# Nanobody substitutions at the interface with ThiS

The target was ThiS from Planctomycetaceae, a small sulfur carrier protein of thiamine biosynthesis. The site spanned a helix, neighbouring strands and their connecting loops, with hydrophobic side chains bordered by charged ones.

Target sequence: MAELNAQQSPGEIVVTINSQERSLPVEMNLTQLIELLKLEPRYLAIELNGQVISRKLHATTRLTEGDVLEVVTLVGGG

Starting nanobody (VHH): QVQLVESGGGLVQPGGSLRLSCAASGFTISDALNSWVRQAPGEGFEWVSSITSDGTRYDGDSAKGRFTTSRDDAKNTLYLQMSNLQPEDTGVYYCATLKPTGFLDFTASWGQGTQVTVSS

Folding the sequences together gives this model.
């Protein structure tokens, strides 16, 4: 729940991650998000606005207001 | 309640240095992703730098080579050491934290900001 957003919302954007709204700092990239969520990049796929973003692009793909992400955990992959 | 209080801002001349502090309470900063974000007058917000819970640092282009983010876990405080400040660095500097609260879940918190003014 993004309670701080109502009091003071400096430099944040709202995105949807797996159907839940989240508030993030501006210019957060996918690498930072994966590390925040304690995920292993080798075992997941990221869809951003309906498009799969390859792992090599995570560090250069920044989130913007209204982005929709799906984080899909890959079972048994490496 | 989570609180973040920035301090250390002020007026400096071009080329000068400042150390900003962000004192955290209500959570342990080493459990979160902590960031510095700034806003210049009449401008949008710009990400400055971040430090993850494991201590990995990510710097924005404006920060590389001049600003260093650090964390003192004993004091529960985030720092931004700024050097070689220029007029374009003028703005309000905020600390922000993202604390994980479950699988794919986290809570965001922001401080009130501290003013940095670089002027001759």
């Amino acid at each position: 729940m993004a309670e701080l957003n109502a009091q003071q919302s400096p430099g944040e954007i709202v995105v949807t991650i797996n159907s839940q709204e989240r508030s993030l700092p501006v210019e957060m990239n996918l690498t930072q998000l994966i590390e925040l969520l304690k995920l292993e990049p080798r075992y997941l796929a990221i869809e951003l606005n309906g498009q799969v973003i390859s792992r090599k692009l995570h560090a250069t793909t920044r989130l913007t207001e209204g982005d929709v992400l799906e984080v899909v955990t890959l079972v048994g992959g490496g | 309640q989570v609180q973040l209080v920035e301090s250390g801002g002020g007026l400096v001349q071009p080329g000068g240095s400042l150390r900003l502090s962000c004192a955290a309470s209500g959570f342990t900063i080493s459990d979160a992703l902590n960031s510095w974000v700034r806003q210049a007058p009449g401008e949008g917000f710009e990400w400055v730098s971040s430090i993850t819970s494991d201590g990995t640092r990510y710097d924005g282009d404006s920060a590389k080579g001049r600003f260093t983010t650090s964390r003192d876990d004993a004091k529960n405080t985030l720092y931004l050491q700024m050097s070689n400040l220029q007029p374009e660095d003028t703005g309000v500097y905020y600390c922000a934290t993202l604390k994980p609260t479950g699988f794919l879940d986290f809570t965001a918190s922001w401080g009130q900001g501290t003013q940095v003014t670089v002027s001759s």

All structures and binding changes described here came from computation, not experiment. Residues were numbered sequentially along each chain, without an antibody numbering scheme. Every substitution was in the nanobody, and each design was compared with the working design, the best one up to that point.

## CDR3 beside target Arg22

Design 1 combined D105W and S109T in CDR3 of the starting nanobody, and predicted affinity fell. Asp105 had formed a salt bridge with target Arg22, whereas Ser109 had no stable partner. The model could not place the variant reliably, and neither substitution could be blamed alone.

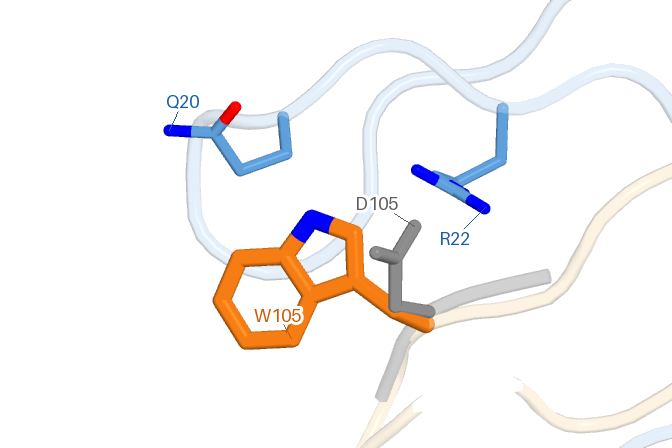
D105W near target Gln20 and Arg22, with the old side chain gray, the new one orange and target residues blue. Throughout, dashed lines are the polar contacts of just the one model drawn; only those that persist from model to model count as bonds in the text.

Design 2, D105F alone, also ranked lower. A neutral ring replaced the carboxylate beside target Arg22, and the binding arrangement again became uncertain. A bulky aromatic may have fitted poorly at this polar edge.

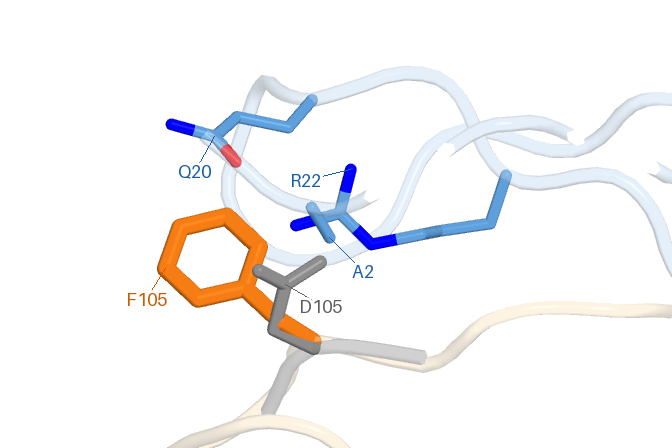
D105F with target Ala2, Gln20 and Arg22.

## CDR2 and CDR3 across the helix and strands

With S50A in CDR2 and S109A in CDR3, design 3 was less likely to bind, by the model. Alanine lacked the hydroxyl through which Ser50 had hydrogen-bonded to target Gln32, but without a dependable structure the cause stayed open.

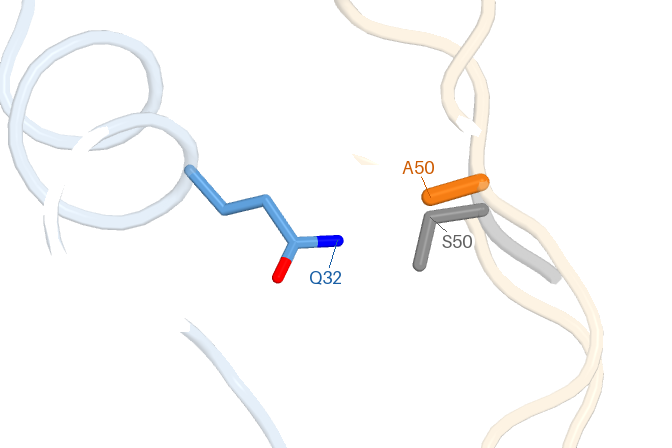
S50A beside target Gln32.

The pairing of S53K in CDR2 with L104P in CDR3, design 4, was predicted to diminish binding. Ser53 had hydrogen-bonded to target Lys38, which a lysine might repel. Leu104 had rested against target Asn18 and Val71 and made a backbone hydrogen bond to Arg22, an arrangement proline could distort. No trustworthy complex emerged to test either idea.

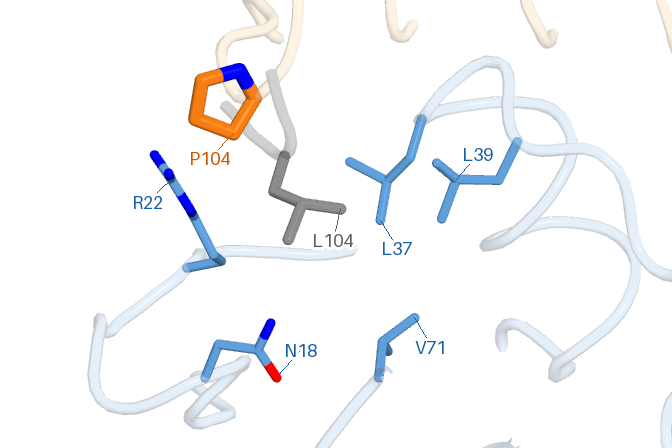
L104P among target Asn18, Arg22, Leu37, Leu39 and Val71.

L98V in CDR3, design 5, left predicted affinity about level and was not retained. The shorter valine still reached target Pro25 and Leu36 but lost Met28, suggesting that a smaller hydrophobic residue sufficed.

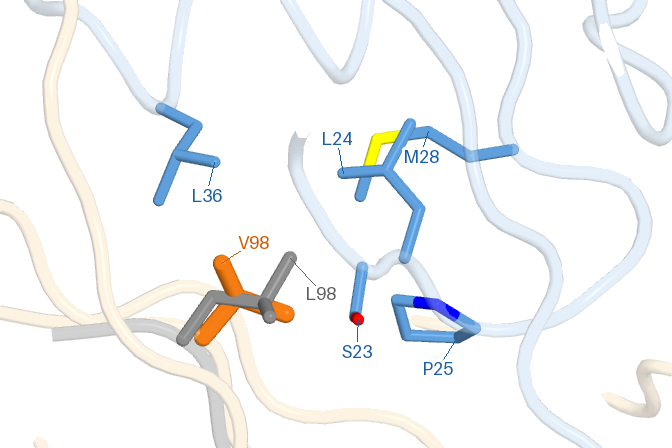
L98V with target Leu24, Pro25, Met28 and Leu36.

Design 6 carried Y58Q in CDR2 and F103L in CDR3, and ranked lower. Tyr58 had lain along target Thr31, Gln32 and Glu35, hydrogen-bonding to the last, while Phe103 only grazed Leu39 and Thr73. Losing the broad tyrosine ring was a plausible cause, although the variant's placement was unresolved.

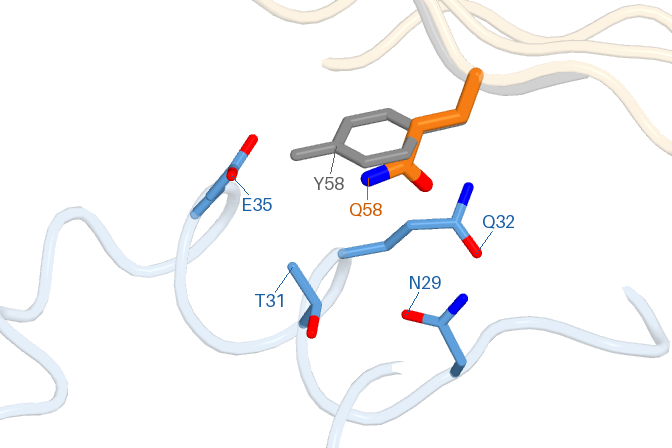
Y58Q, overlaid on the earlier design's pose, with target Thr31, Gln32 and Glu35.

For design 7, S50Q with L98K, predicted affinity dropped. Glutamine added bulk beside target Gln32, and lysine brought charge to the position facing the nonpolar Pro25, Met28 and Leu36. Either might have explained why no convincing complex formed in the model.

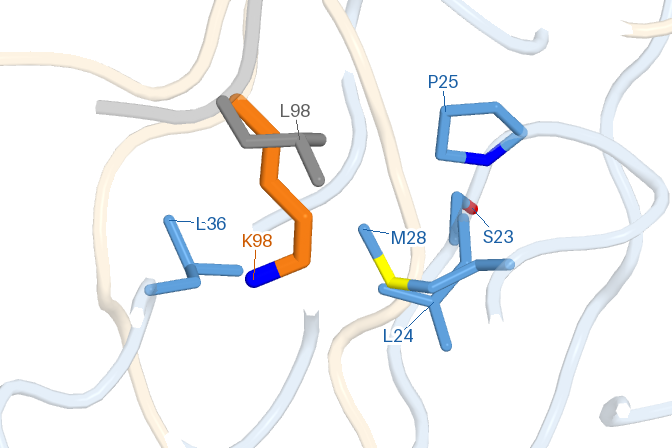
L98K, overlaid on the earlier design's pose, with target Pro25, Met28 and Leu36.

Y58D and L104Q made design 8 less likely to bind, by the model, and left its orientation in doubt. Aspartate exchanged the tyrosine ring for a negative charge near target Glu35, while glutamine offered a polar group to the hydrophobic Val71. The working design was still the starting sequence.

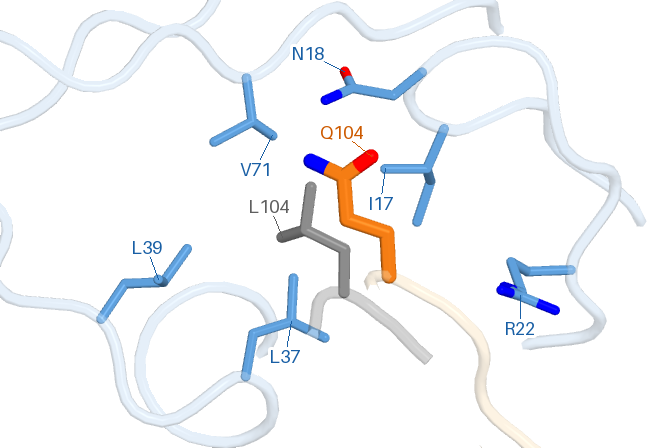
L104Q, overlaid on the earlier design's pose, with target Asn18, Arg22, Leu37 and Val71.

## The CDR3 base and surrounding loops

Design 9 introduced A108L in CDR3, and predicted affinity rose sharply. Alanine had only brushed target Ser23, whereas leucine extended across Glu12, Ser23, Leu24 and Pro25. Nanobody Leu98 also gained contact with target Leu24, and Phe106 with target Leu33. The larger hydrophobic side chain apparently filled unused space and settled the loop against the target. This became the working design.

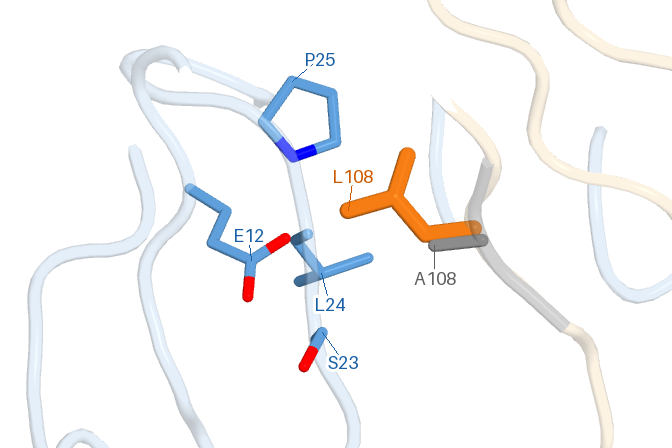
A108L with target Glu12, Ser23, Leu24 and Pro25.

R57I in CDR2, design 10, ranked about the same and was set aside. Neither arginine nor isoleucine engaged the target consistently, so the added hydrophobicity probably had nothing to bury against.

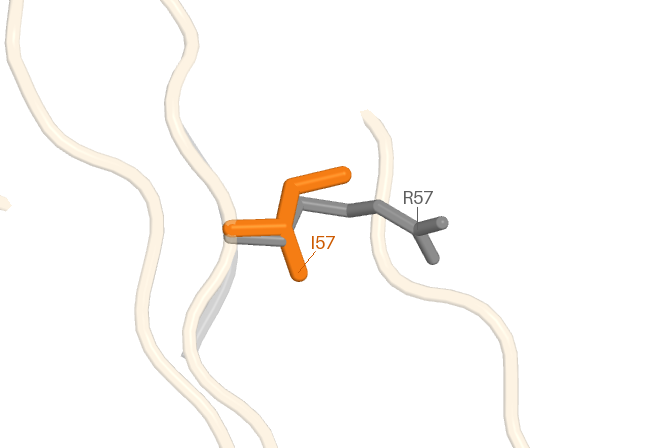
R57I, with no target residue close enough to draw.

Design 11 joined L33I in CDR1 to L104W in CDR3 and was predicted to diminish binding greatly. Nanobody Leu33 had contacted target Gln32 and Leu36, and Leu104 had met Asn18 and Val71. Isoleucine's branching or tryptophan's bulk could have spoiled the fit, but the predicted structure was too uncertain to say.

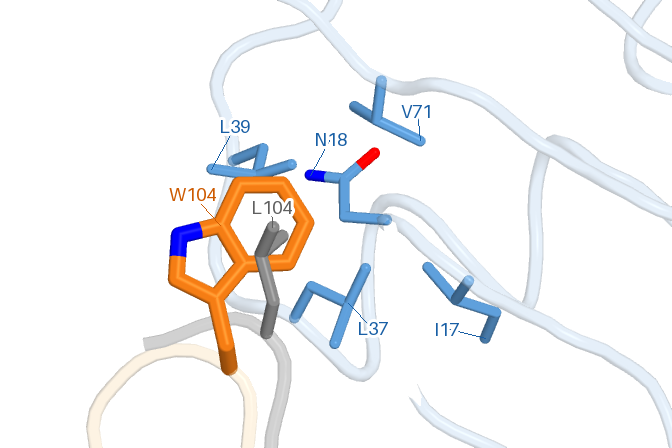
L104W among target Ile17, Asn18, Leu37, Leu39 and Val71.

With K99I in CDR3, design 12 ranked lower. Neither side chain had a lasting target contact, so the contacts did not explain the decline.

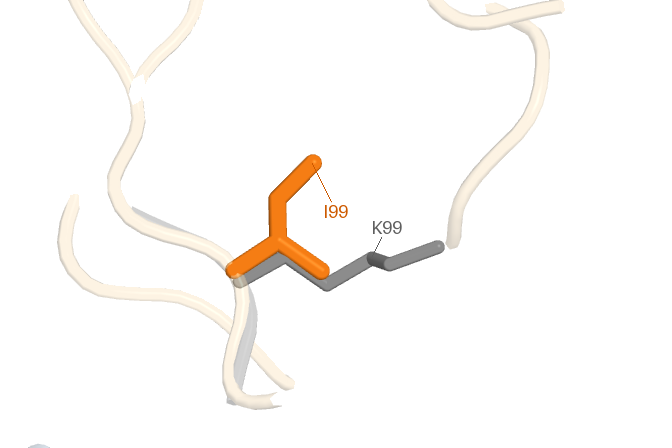
K99I, with no target residue within drawing range.

When design 13 combined L104P and F106V, predicted affinity fell steeply. Phe106 had occupied a largely hydrophobic pocket formed by target Ile17, Arg22, Leu24, Leu33, Leu36 and Leu37. Valine was probably too small to fill it, and proline may have disturbed the adjacent CDR3 backbone. The model found no credible arrangement.

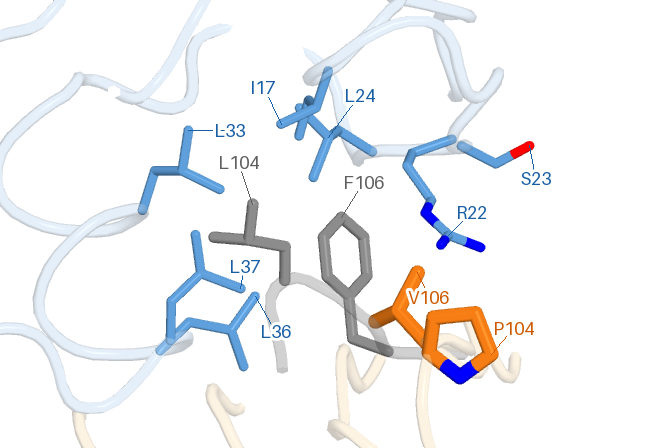
F106V and L104P, overlaid on the earlier design's pose, with target Ile17, Arg22, Leu24, Leu33, Leu36 and Leu37.

Design 14, S53Y with F106L, was far less likely to bind, by the model. Leu106 reached only target Leu36 and Leu37, while Tyr53 gave up the hydrogen bond to Lys38 and skimmed Glu35. Nanobody Leu33 and Ser50 both lost target Gln32, although Asp54 also lost an unfavorable approach to Glu35. An underfilled pocket seemed a likely contributor, but was not tested alone.

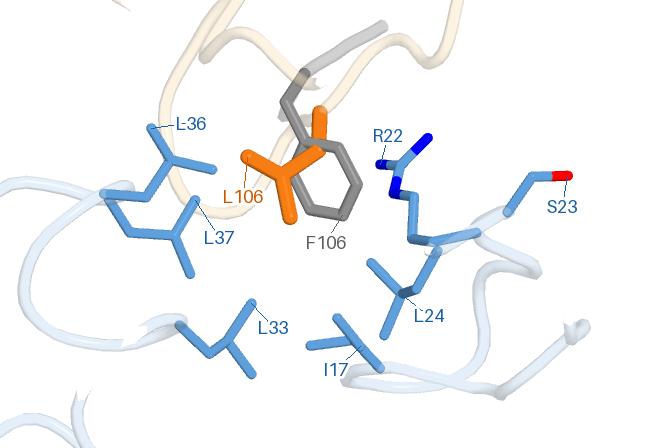
F106L with target Ile17, Arg22, Leu24, Leu33, Leu36 and Leu37.

## The helix face and adjoining pocket

T52S in CDR2 and P100L in CDR3, design 15, were predicted to boost binding. Thr52 had simply leaned on target Glu35, whereas serine hydrogen-bonded to it. Pro100 had touched target Leu36, and leucine instead reached Leu37 and Lys38. Both the polar bond and the new nonpolar contact could have helped, and the pair entered the working design together.

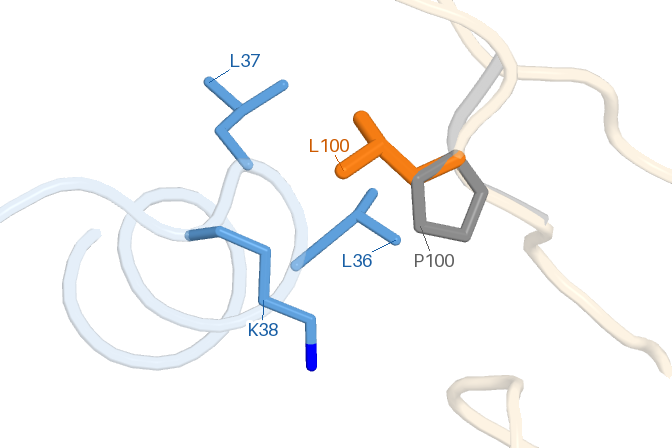
P100L with target Leu36, Leu37 and Lys38.

Design 16, with F106Y and L108Y, ranked much lower. Tyr106 hydrogen-bonded to the backbone of target Ser23 but no longer reached Ile17 or Leu33, while Tyr108 kept leucine's partners. Nanobody Leu33, Leu98 and Leu104 lost target Gln32, Leu24 and Leu37, respectively. The hydroxyl at 106, the bulk at 108, or both may have loosened the hydrophobic fit.

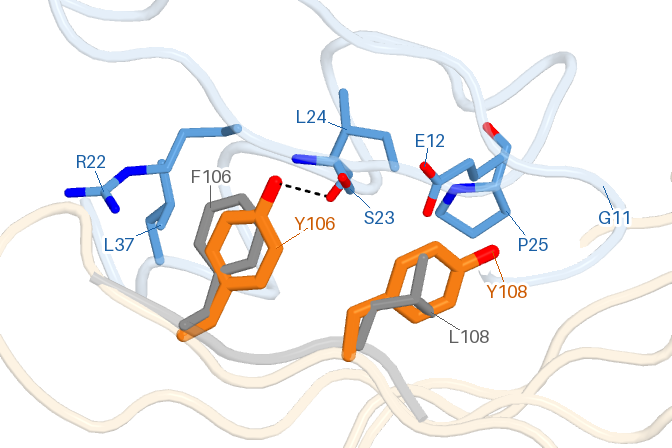
F106Y and L108Y with target Glu12, Arg22, Ser23, Leu24, Pro25 and Leu37.

Design 17 brought L33F in CDR1 and T56N in CDR2, and predicted affinity rose. Phenylalanine kept target Gln32 and Leu36 and added Met28. Asn56 hydrogen-bonded to target Glu35, which threonine had scarcely reached, and Tyr58 gained contact with the same glutamate. These gains apparently outweighed the lost hydrogen bonds from Ser50 to target Gln32 and Ser53 to target Lys38. Both substitutions were carried forward.

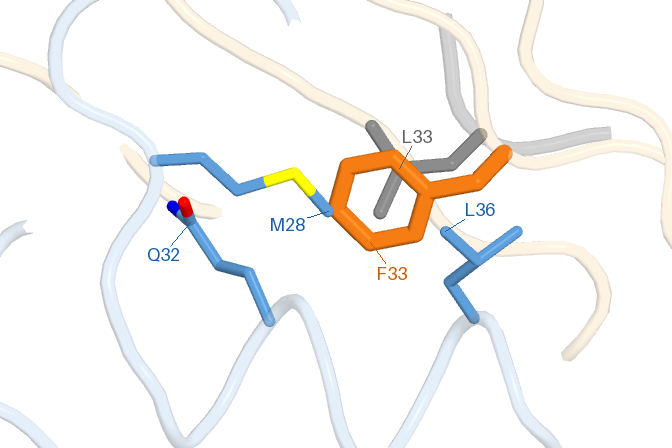
L33F with target Met28, Gln32 and Leu36.

D105A, design 18, left predicted affinity essentially unchanged and was not kept. The salt bridge to target Arg22 disappeared, while Phe106 regained target Leu33. The bridge thus seemed dispensable in this background, suggesting that the earlier aromatic substitutions had suffered more from bulk than from lost charge.

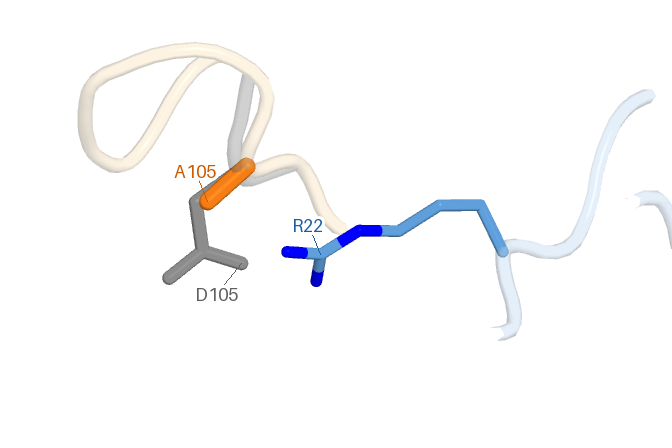
D105A beside target Arg22.

Design 19 paired the reversion N56T with K99I and ranked about even, so the working design stood. Positions 56 and 58 both lost their hydrogen bonds and side-chain packing with target Glu35, which nanobody Phe33 now touched. Ile99 again had no steady partner. The result hinted that Phe33 mattered more than Asn56, though the second substitution clouded that comparison.

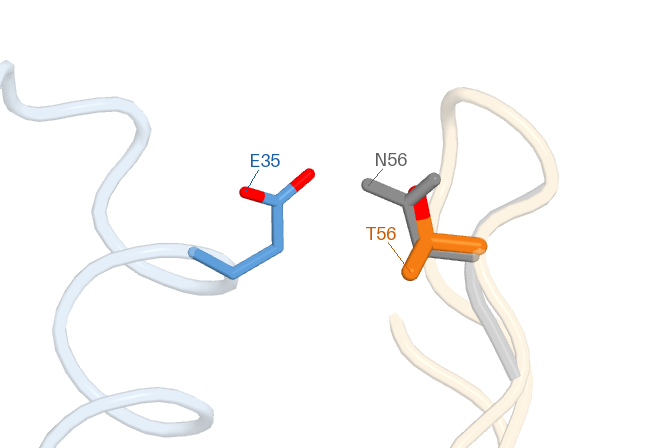
N56T beside target Glu35.

## The whole interface

The best overall was design 17, carrying L33F, T52S, T56N, P100L and A108L. It ranked far above the start, and its interface was predicted with confidence.

Final sequence: QVQLVESGGGLVQPGGSLRLSCAASGFTISDAFNSWVRQAPGEGFEWVSSISSDGNRYDGDSAKGRFTTSRDDAKNTLYLQMSNLQPEDTGVYYCATLKLTGFLDFTLSWGQGTQVTVSS

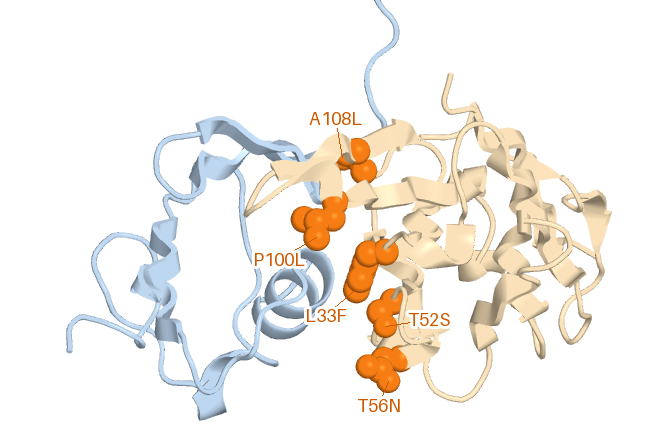
The final complex, with the target pale blue, the nanobody pale orange and side chains that differ from the start as orange spheres.

## What the target wants from a binder

The predictions favored close hydrophobic packing by CDR3. Leucine at 108, over target Ser23 to Pro25, gave the clearest single gain. Phenylalanine was favored at 106, in the pocket lined by target Ile17, Leu24, Leu36 and Leu37, as was leucine at 104 beside Val71, although all their replacements were tested in pairs. Position 98 accepted leucine or valine. Framework Phe45, Trp47 and Trp110 covered the target's Ser9 to Glu12 and Pro25 to Glu27 stretches and were never varied.

Along the target helix, the predictions favored nanobody Phe33, Tyr58 and Leu100 for packing, with small neutral hydrogen-bond donors at 52 and, less certainly, 56 facing Glu35. This support also came from combined substitutions.

The predictions argued against aromatics at 105 and, more tentatively, against shrinking or hydroxylating Phe106, replacing Leu104 or Tyr58, or putting charge at 98. Isoleucine at the noncontacting positions 57 and 99 brought no predicted benefit, and individual polar bonds appeared more expendable than the hydrophobic core.